# Nanobody substitutions against a Pseudomonas phosphopantetheine-binding protein

Target, a phosphopantetheine-binding protein from Pseudomonas (possibly a single domain of it): MNTEITKRVFAIVRNHLPADSFATAFDSDTELQTLGLDSLAVAGVIVSLEETFGLRFPSQRITRQTFESVRTICAAIEDLVVAASAASQP

Starting nanobody (VHH), numbered sequentially along the chain: QVQLVESGGGPVEAGGSLRLSCAASGRTSDILKMAWFRQAPGKEREFLSVLFFLGNVTSIADSVKGRFTMSRDPAKITVYLQMNGLKPEDTAVYYCAAGPKLNIESFGSTPSYDDWGQGTQVTVSS

Computed backbone of the complex, before any changes:
Amino acid sequence: MNTEITKRVFAIVRNHLPADSFATAFDSDTELQTLGLDSLAVAGVIVSLEETFGLRFPSQRITRQTFESVRTICAAIEDLVVAASAASQP
Amino acid sequence: QVQLVESGGGPVEAGGSLRLSCAASGRTSDILKMAWFRQAPGKEREFLSVLFFLGNVTSIADSVKGRFTMSRDPAKITVYLQMNGLKPEDTAVYYCAAGPKLNIESFGSTPSYDDWGQGTQVTVSS
């Protein structure tokens, strides 16, 4: 797992947690719903991820499974990079 | 600050091969991708190849596919461009670039890269 990607994802997720969850320790496998990350917060996370990394999540990737944990978010980003590298660009 | 240093350029006969290297130093921890571009006299910089460290995958421009390949050193932030079947039209200054974002819709564009090397001259004679 690329540590810079993971570091940025952790920061984005933490910025969208409820105020009463800020001090809660969590790791890349922690289920984000248990920290209070609701569907509105997930939308904010998506926008922040897209801007931070310069990517777009296709609609089929916007699922509960994708945003279950930091690990699953990072795996989705890697899948997007692999797909983009296989496509031709000018 | 990231410093990029290209090497391996020089004169070569048509049909020959060269291997370019680019070593990154300084604040390399936030680099997410590195790329090769080239610039022939009077032309704009042309995208050749990118390597994404996440997934360790590459993309290569159609114009050089089959002749050029990009790779990396497994132990350090260094990338290579292997150039085979060189032609006089490959004569250019070759640049290494590094970027802190993936920019997966625009990685062939020069604004996608924050840091650039000084370039290394490749001259292909007939």
């Amino acid at each position: 797992m690329n540590t810079e990607i993971t570091k940025r994802v952790f920061a984005i997720v933490r910025n969208h947690l409820p105020a009463d969850s800020f001090a809660t320790a969590f790791d890349s496998d922690t289920e984000l719903q248990t920290l209070g990350l609701d569907s509105l917060a997930v939308a904010g996370v998506i926008v922040s991820l897209e801007e931070t990394f310069g990517l777009r999540f296709p609609s089929q990737r916007i699922t509960r499974q994708t945003f279950e944990s930091v690990r699953t978010i990072c795996a989705a980003i890697e899948d997007l990079v692999v797909a983009a590298s296989a496509a031709s660009q000018p | 600050q990231v410093q990029l240093v290209e090497s391996g350029g020089g004169p070569v006969e048509a049909g020959g091969s060269l291997r370019l290297s680019c070593a990154a130093s300084g604040r390399t921890s936030d680099i997410l991708k590195m790329a090769w571009f080239r610039q022939a006299p009077g032309k704009e910089r042309e995208f050749l190849s990118v390597l994404f460290f996440l997934g360790n995958v590459t993309s290569i421009a159609d114009s050089v596919k089959g002749r050029f390949t990009m790779s990396r050193d497994p132990a350090k932030i260094t990338v290579y461009l292997q150039m085979n079947g060189l032609k006089p039209e490959d004569t250019a200054v070759y640049y290494c670039a590094a970027g802190p974002k993936l920019n997966i819709e625009s990685f062939g564009s020069t604004p996608s890269y924050d840091d650039w090397g000084q370039g290394t001259q490749v001259t292909v004679s007939s």

Nothing was measured in the lab, so every structure and outcome described here is a computational prediction.

## CDR1 and CDR2 against the target's helices

The first variant combined L32→I in CDR1 with G55→R in CDR2 and was predicted to weaken binding. The binder's L32 had rested against E4, I5, R8 and F53 of the target, whereas isoleucine reached only E4. R55 formed a salt bridge with the target's E78, which the glycine had hardly touched. The new charge pair may not have made up for the lost packing, although the two effects were not separated. The starting design remained the incumbent, the best design so far.

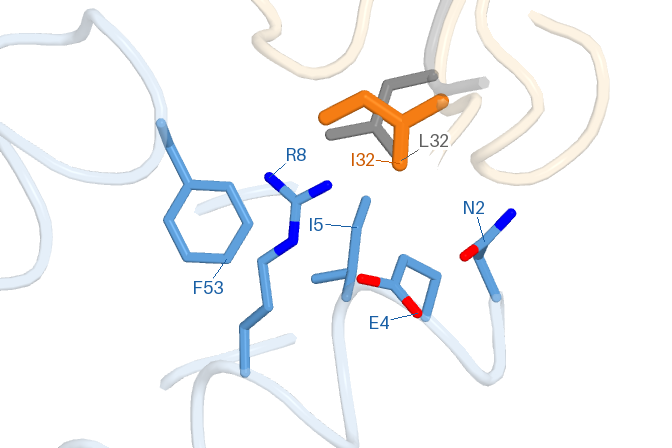
L32→I near target residues E4, I5, R8 and F53, with the old side chain in gray, the new one in orange and the target's residues in blue. The close-ups each come from a single predicted structure, whose polar contacts are dashed; the discussion ignores those that don't recur across predictions.

L54→K, in CDR2, was strongly disfavored by the calculation. The leucine had lain against the target's I5, I77 and E78, and with lysine the nanobody could not be placed reliably. A nearby glutamate might seem to invite a positive charge, but the two isoleucines probably made the site too nonpolar for one.

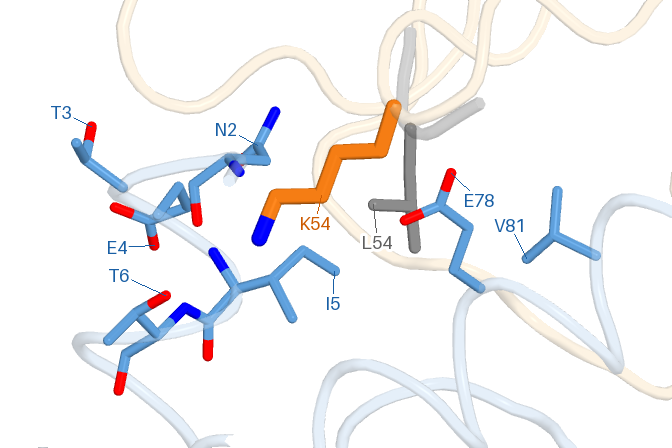
L54→K, overlaid on the earlier design's pose, near target residues I5, E78 and V81.

## The surface around target V81

F52→L in CDR2 together with I104→P in CDR3 was predicted to be highly deleterious, and no dependable binding mode emerged. The binder's F52 had covered the target's V81 and S85. Its I104 had shared a backbone hydrogen bond with the target's G54 while packing against L55, L80, V81 and A84. Proline has no amide hydrogen and constrains the backbone, and leucine offers less surface than phenylalanine, so either substitution could have been responsible.

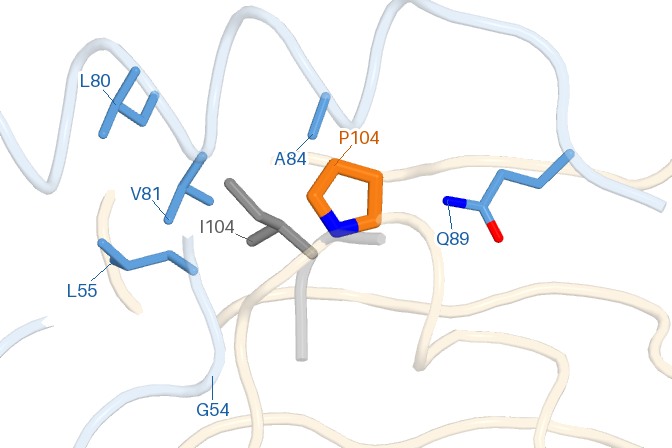
I104→P, superimposed on the earlier pose, with target residues G54, L55, L80, V81 and A84.

Pairing L32→V with I104→V was expected to hurt badly. The binder's V32 kept the target's I5 and F53 but lost E4 and R8. V104 still met the target's V81 and A84, but no longer reached L55 or L80 or hydrogen-bonded to G54. The binder's N103 also lost its backbone bond to the target's F53, although V57 and K101 picked up some packing. Valine was apparently too short at one or both sites.

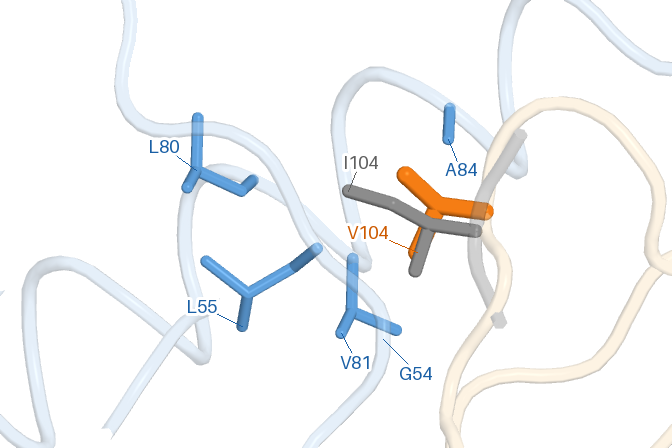
I104→V beside the target's G54, L55, L80, V81 and A84.

The calculation heavily disfavored F52→I with G55→L, both in CDR2, and could not settle on a complex. Isoleucine removed the aromatic ring that had lain over the target's V81 and S85, while leucine added bulk where glycine had only brushed the target's E78. Lost packing and crowding were both plausible causes.

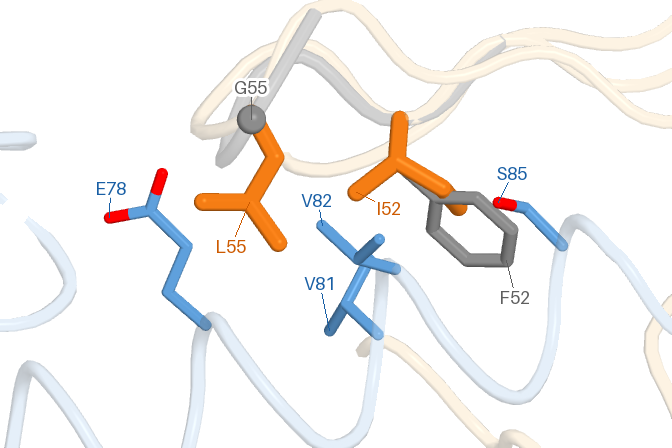
G55→L and F52→I, placed on the earlier pose, near target residues E78, V81, V82 and S85.

## From the edge of CDR1 to the CDR3 backbone

S29→K, in CDR1, was predicted to weaken binding. Both serine and lysine made only glancing contact with the target's E4, so the added positive charge produced no salt bridge. The contacts did not explain the decline.

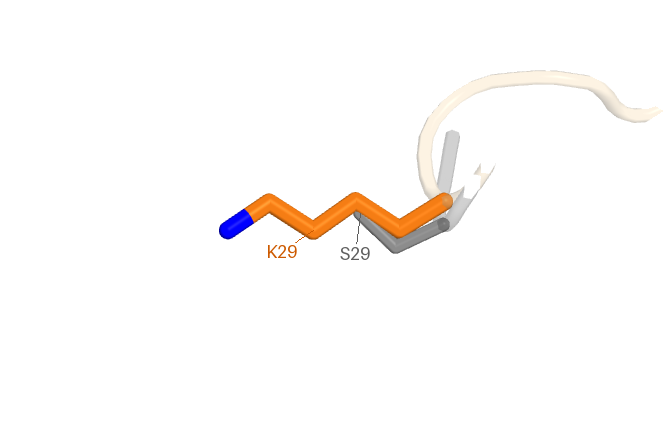
S29→K, with no target residue near enough to be drawn.

I104→L was predicted to strengthen binding, and this variant became the incumbent. Leucine kept the backbone hydrogen bond to the target's G54 and packed against the same L55, L80, V81 and A84. With the partners unchanged, the gain may have come from shape. Leucine branches one carbon farther from the backbone than isoleucine or valine, which could have let it sit more comfortably in this hydrophobic patch.

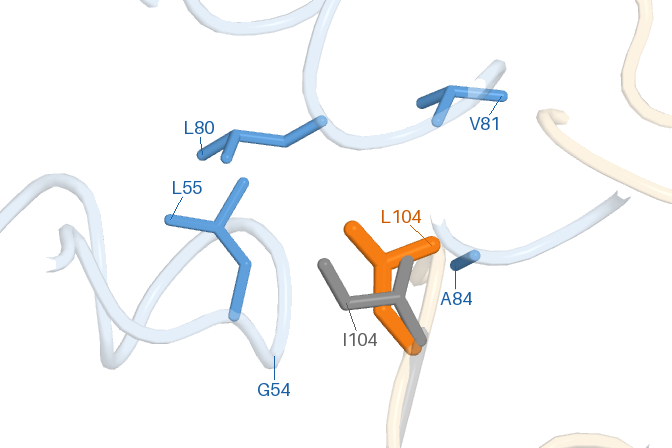
I104→L among target residues G54, L55, L80, V81 and A84.

D30→S in CDR1 with E105→F in CDR3 was predicted to be neutral. Serine removed a negative charge close to the target's E4 and preserved the hydrogen bond to the target's R8, which used the binder's backbone. F105 packed against the target's R56, where the glutamate had only skimmed R56 and Q89. These seemingly useful changes brought no net gain, and neither was carried forward from this variant.

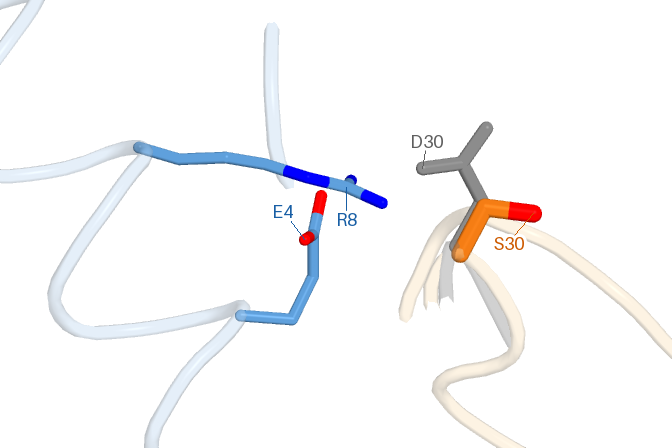
D30→S next to the target's E4 and R8.

L102→Y, in CDR3, was expected to hurt severely. The leucine had made a backbone hydrogen bond with the target's F53 and packed its side chain against F53 and V81. The tyrosine variant had no credible placement on the target, which suggested that this space could not accept a larger ring with a polar hydroxyl.

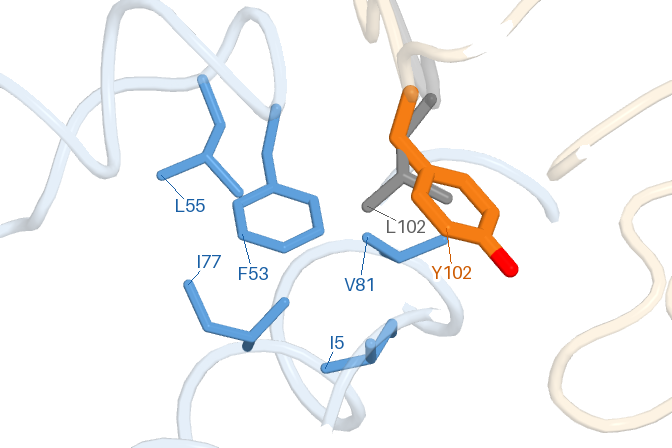
L102→Y, set onto the earlier pose, with target residues I5, F53, L55, I77 and V81.

## The target's C-terminal tail and the rim of the interface

The calculation was indifferent to G108→L in CDR3. Leucine packed on the target's Q89, which glycine had scarcely reached. The binder's F47 moved from the target's P90 to Q89, and its S59 and D62 formed hydrogen bonds with Q89 as well. Extra contacts with a probably mobile chain end seemed to count for little, and the incumbent stood.

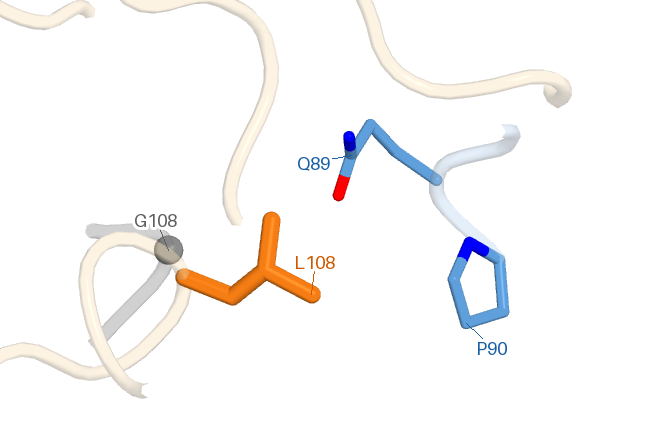
G108→L near the target's Q89 and P90.

Next door, F107→E was predicted to weaken binding substantially. The phenylalanine had packed on the target's Q89, while glutamate found no lasting partner. Farther away, the binder's N103 lost its backbone bond to the target's F53, and F47 and V57 lost contact with the target's P90 and S85, respectively. New packing by the binder's V57 and K101 did not compensate. The ring may have helped hold CDR3 in shape as well as touching the tail.

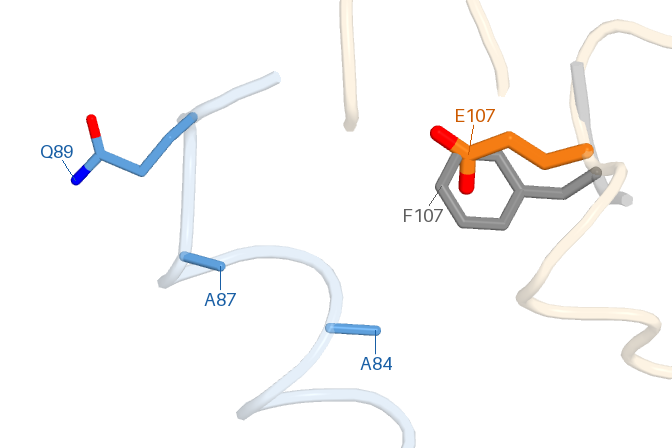
F107→E with target residues A84, A87 and Q89.

A variant carrying L32→F and E105→Y was strongly disfavored by the calculation and yielded no trustworthy complex. Phenylalanine may have been too bulky for the place the binder's L32 had held among the target's E4, I5, R8 and F53. The binder's E105 had been peripheral, and an aromatic residue there had been tolerated alongside D30→S. That pointed toward position 32 without isolating it.

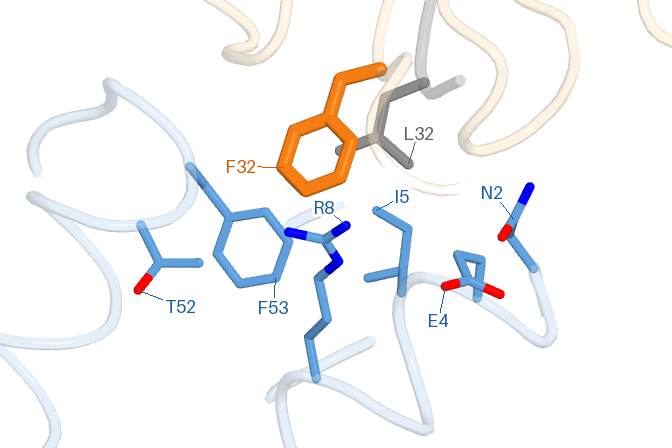
L32→F, overlaid on the earlier pose, among the target's E4, I5, R8, T52 and F53.

## CDR1 and CDR2 near target E4, I5 and E78

D30→S combined with L54→P was predicted to be beneficial, and the variant replaced the incumbent, with L104 retained. The binder's S30 again kept the backbone bond to the target's R8 without placing a like charge beside E4. P54 packed on the target's N2 and I5, giving up the leucine's contacts with I77 and E78, and the binder's F47 left the target's P90. Unlike lysine, proline kept the site nonpolar, and it may also have stiffened CDR2. The earlier neutral result involving D30→S hinted that proline mattered more, but neither substitution was tested alone.

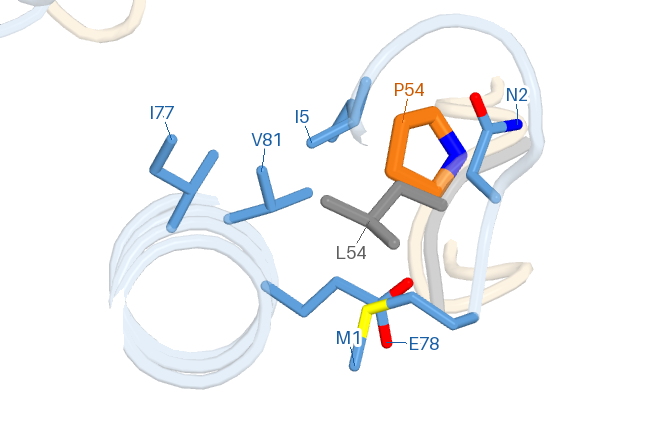
L54→P near target residues N2, I5, I77, E78 and V81.

G55→S was predicted to be neutral. The binder's faint contact at this position moved from the target's E78 to V81. Neighboring contacts shuffled too: the binder's P54 traded the target's N2 for T3, and F107 reached the target's A84. The target's S85 lost packing from the binder's F52 and V57 but gained a hydrogen bond from S59 to its backbone. The exchanges appeared to balance, and glycine stayed.

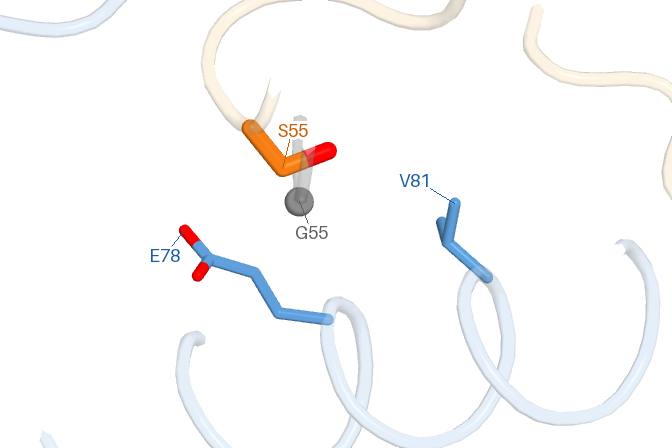
G55→S beside the target's E78 and V81.

S30→L was expected neither to help nor to hurt. The backbone hydrogen bond to the target's R8 survived, and the binder's S59 gained a bond to the backbone of the target's S85. Aspartate, serine and leucine had all supported the R8 interaction, as would be expected of a main-chain contact. The incumbent kept serine.

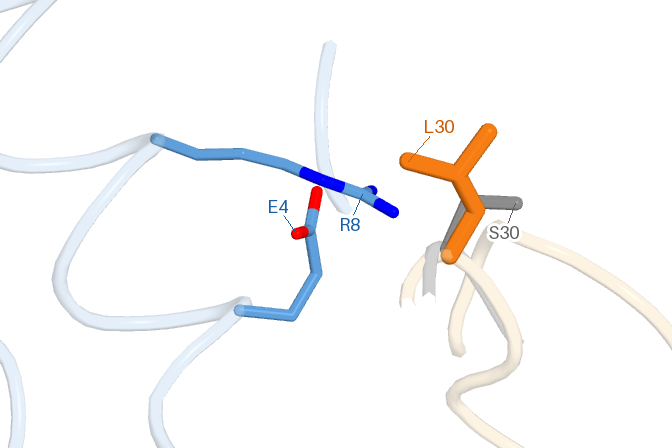
S30→L with target residues E4 and R8.

The calculation disfavored L32→E by a wide margin and gave it no reliable pose. In the incumbent, the binder's L32 packed against the target's E4, R8 and F53. Glutamate could in principle have paired with R8, but it would also have brought a negative charge close to E4 and the nonpolar ring of F53. As a lone substitution, it supported the inference that this site needed hydrophobic packing despite its charged neighbors.

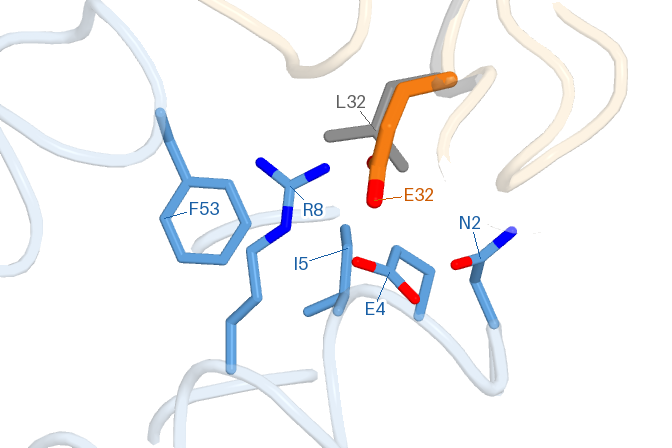
L32→E, superimposed on the earlier pose, near the target's E4, I5, R8 and F53.

G55→A left predicted binding essentially unchanged and was not adopted. Alanine only grazed the target's E78 and V82, and the binder's S59 again bonded to the backbone of the target's S85. Like serine, it seemed small enough to fit while adding little.

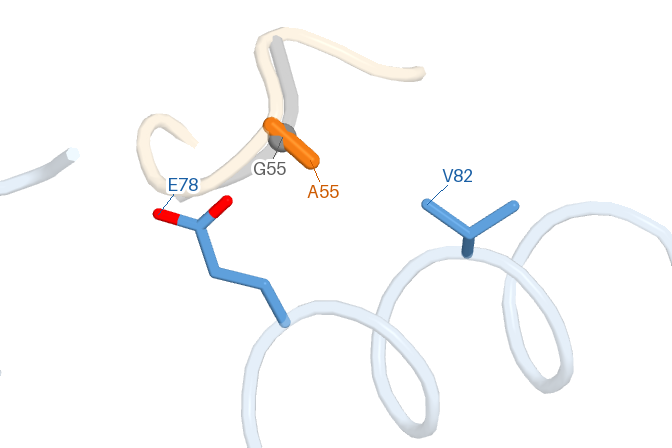
G55→A next to target residues E78 and V82.

L32→G with E105→L was predicted to be very deleterious, leaving the nanobody without a convincing position on the target. Glycine removed the whole side chain that had packed against the target's E4, R8 and F53, whereas the binder's E105 had only brushed the target's R56 and P90. Losing L32 was the likelier cause, although the pairing left that uncertain.

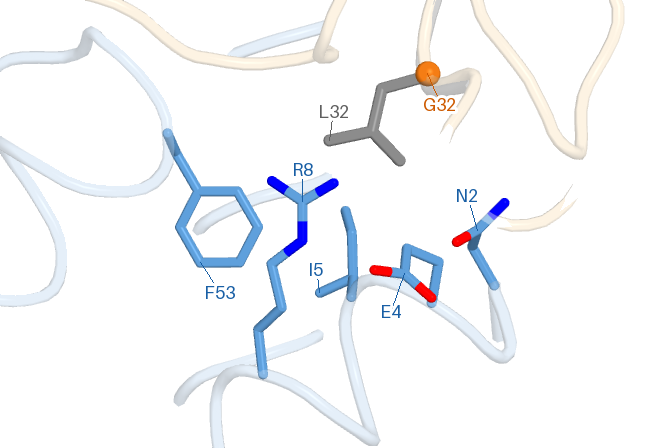
L32→G, placed on the earlier pose, with the target's E4, I5, R8 and F53.

## The resulting complex

The best design overall carried D30→S, L54→P and I104→L. The calculation favored it strongly over the starting nanobody and modelled its interface with confidence.

Final sequence: QVQLVESGGGPVEAGGSLRLSCAASGRTSSILKMAWFRQAPGKEREFLSVLFFPGNVTSIADSVKGRFTMSRDPAKITVYLQMNGLKPEDTAVYYCAAGPKLNLESFGSTPSYDDWGQGTQVTVSS

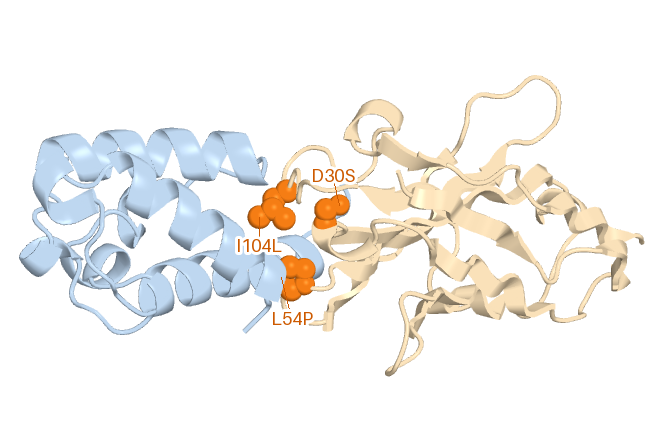
The whole final complex, with the target in pale blue, the binder in pale orange and the side chains that differ from the start as orange spheres.

## What this target wants from a binder

The predictions favored a CDR3 whose backbone ran along the target's E51 to G54, with hydrogen bonds from binder residues 101 to 104, and whose nonpolar side chains fitted closely beside it. Leucine was preferred to tyrosine at binder position 102, against the target's F53 and V81. At 104, against the target's L55, L80, V81 and A84, it was preferred to isoleucine, and variants containing valine or proline did much worse. Phenylalanine at binder position 107 was far better than glutamate.

In CDR1, the calculation favored leucine at 32, against the target's E4, R8 and F53. Every variant that replaced it fared worse, although only glutamate was tested alone. The target's R8 bonded to the backbone of binder residues 30 and 100, and position 30 accepted varied side chains.

In CDR2, the favored arrangement had F52 and V57 over the target's V81 and S85, a nonpolar residue at 54 beside the target's I5, and a small residue at 55. The best design had proline at 54. Evidence against replacing F52 or putting a large residue at 55 came only from paired substitutions.

The predictions argued against charges at binder positions 32, 54 and 107, against lysine at 29, and against shrinking or enlarging the central leucines. Variants that added packing on the target's R56 or Q89 brought no predicted gain, and the clearest single improvement came from a subtle change of side-chain shape at an existing hydrophobic contact.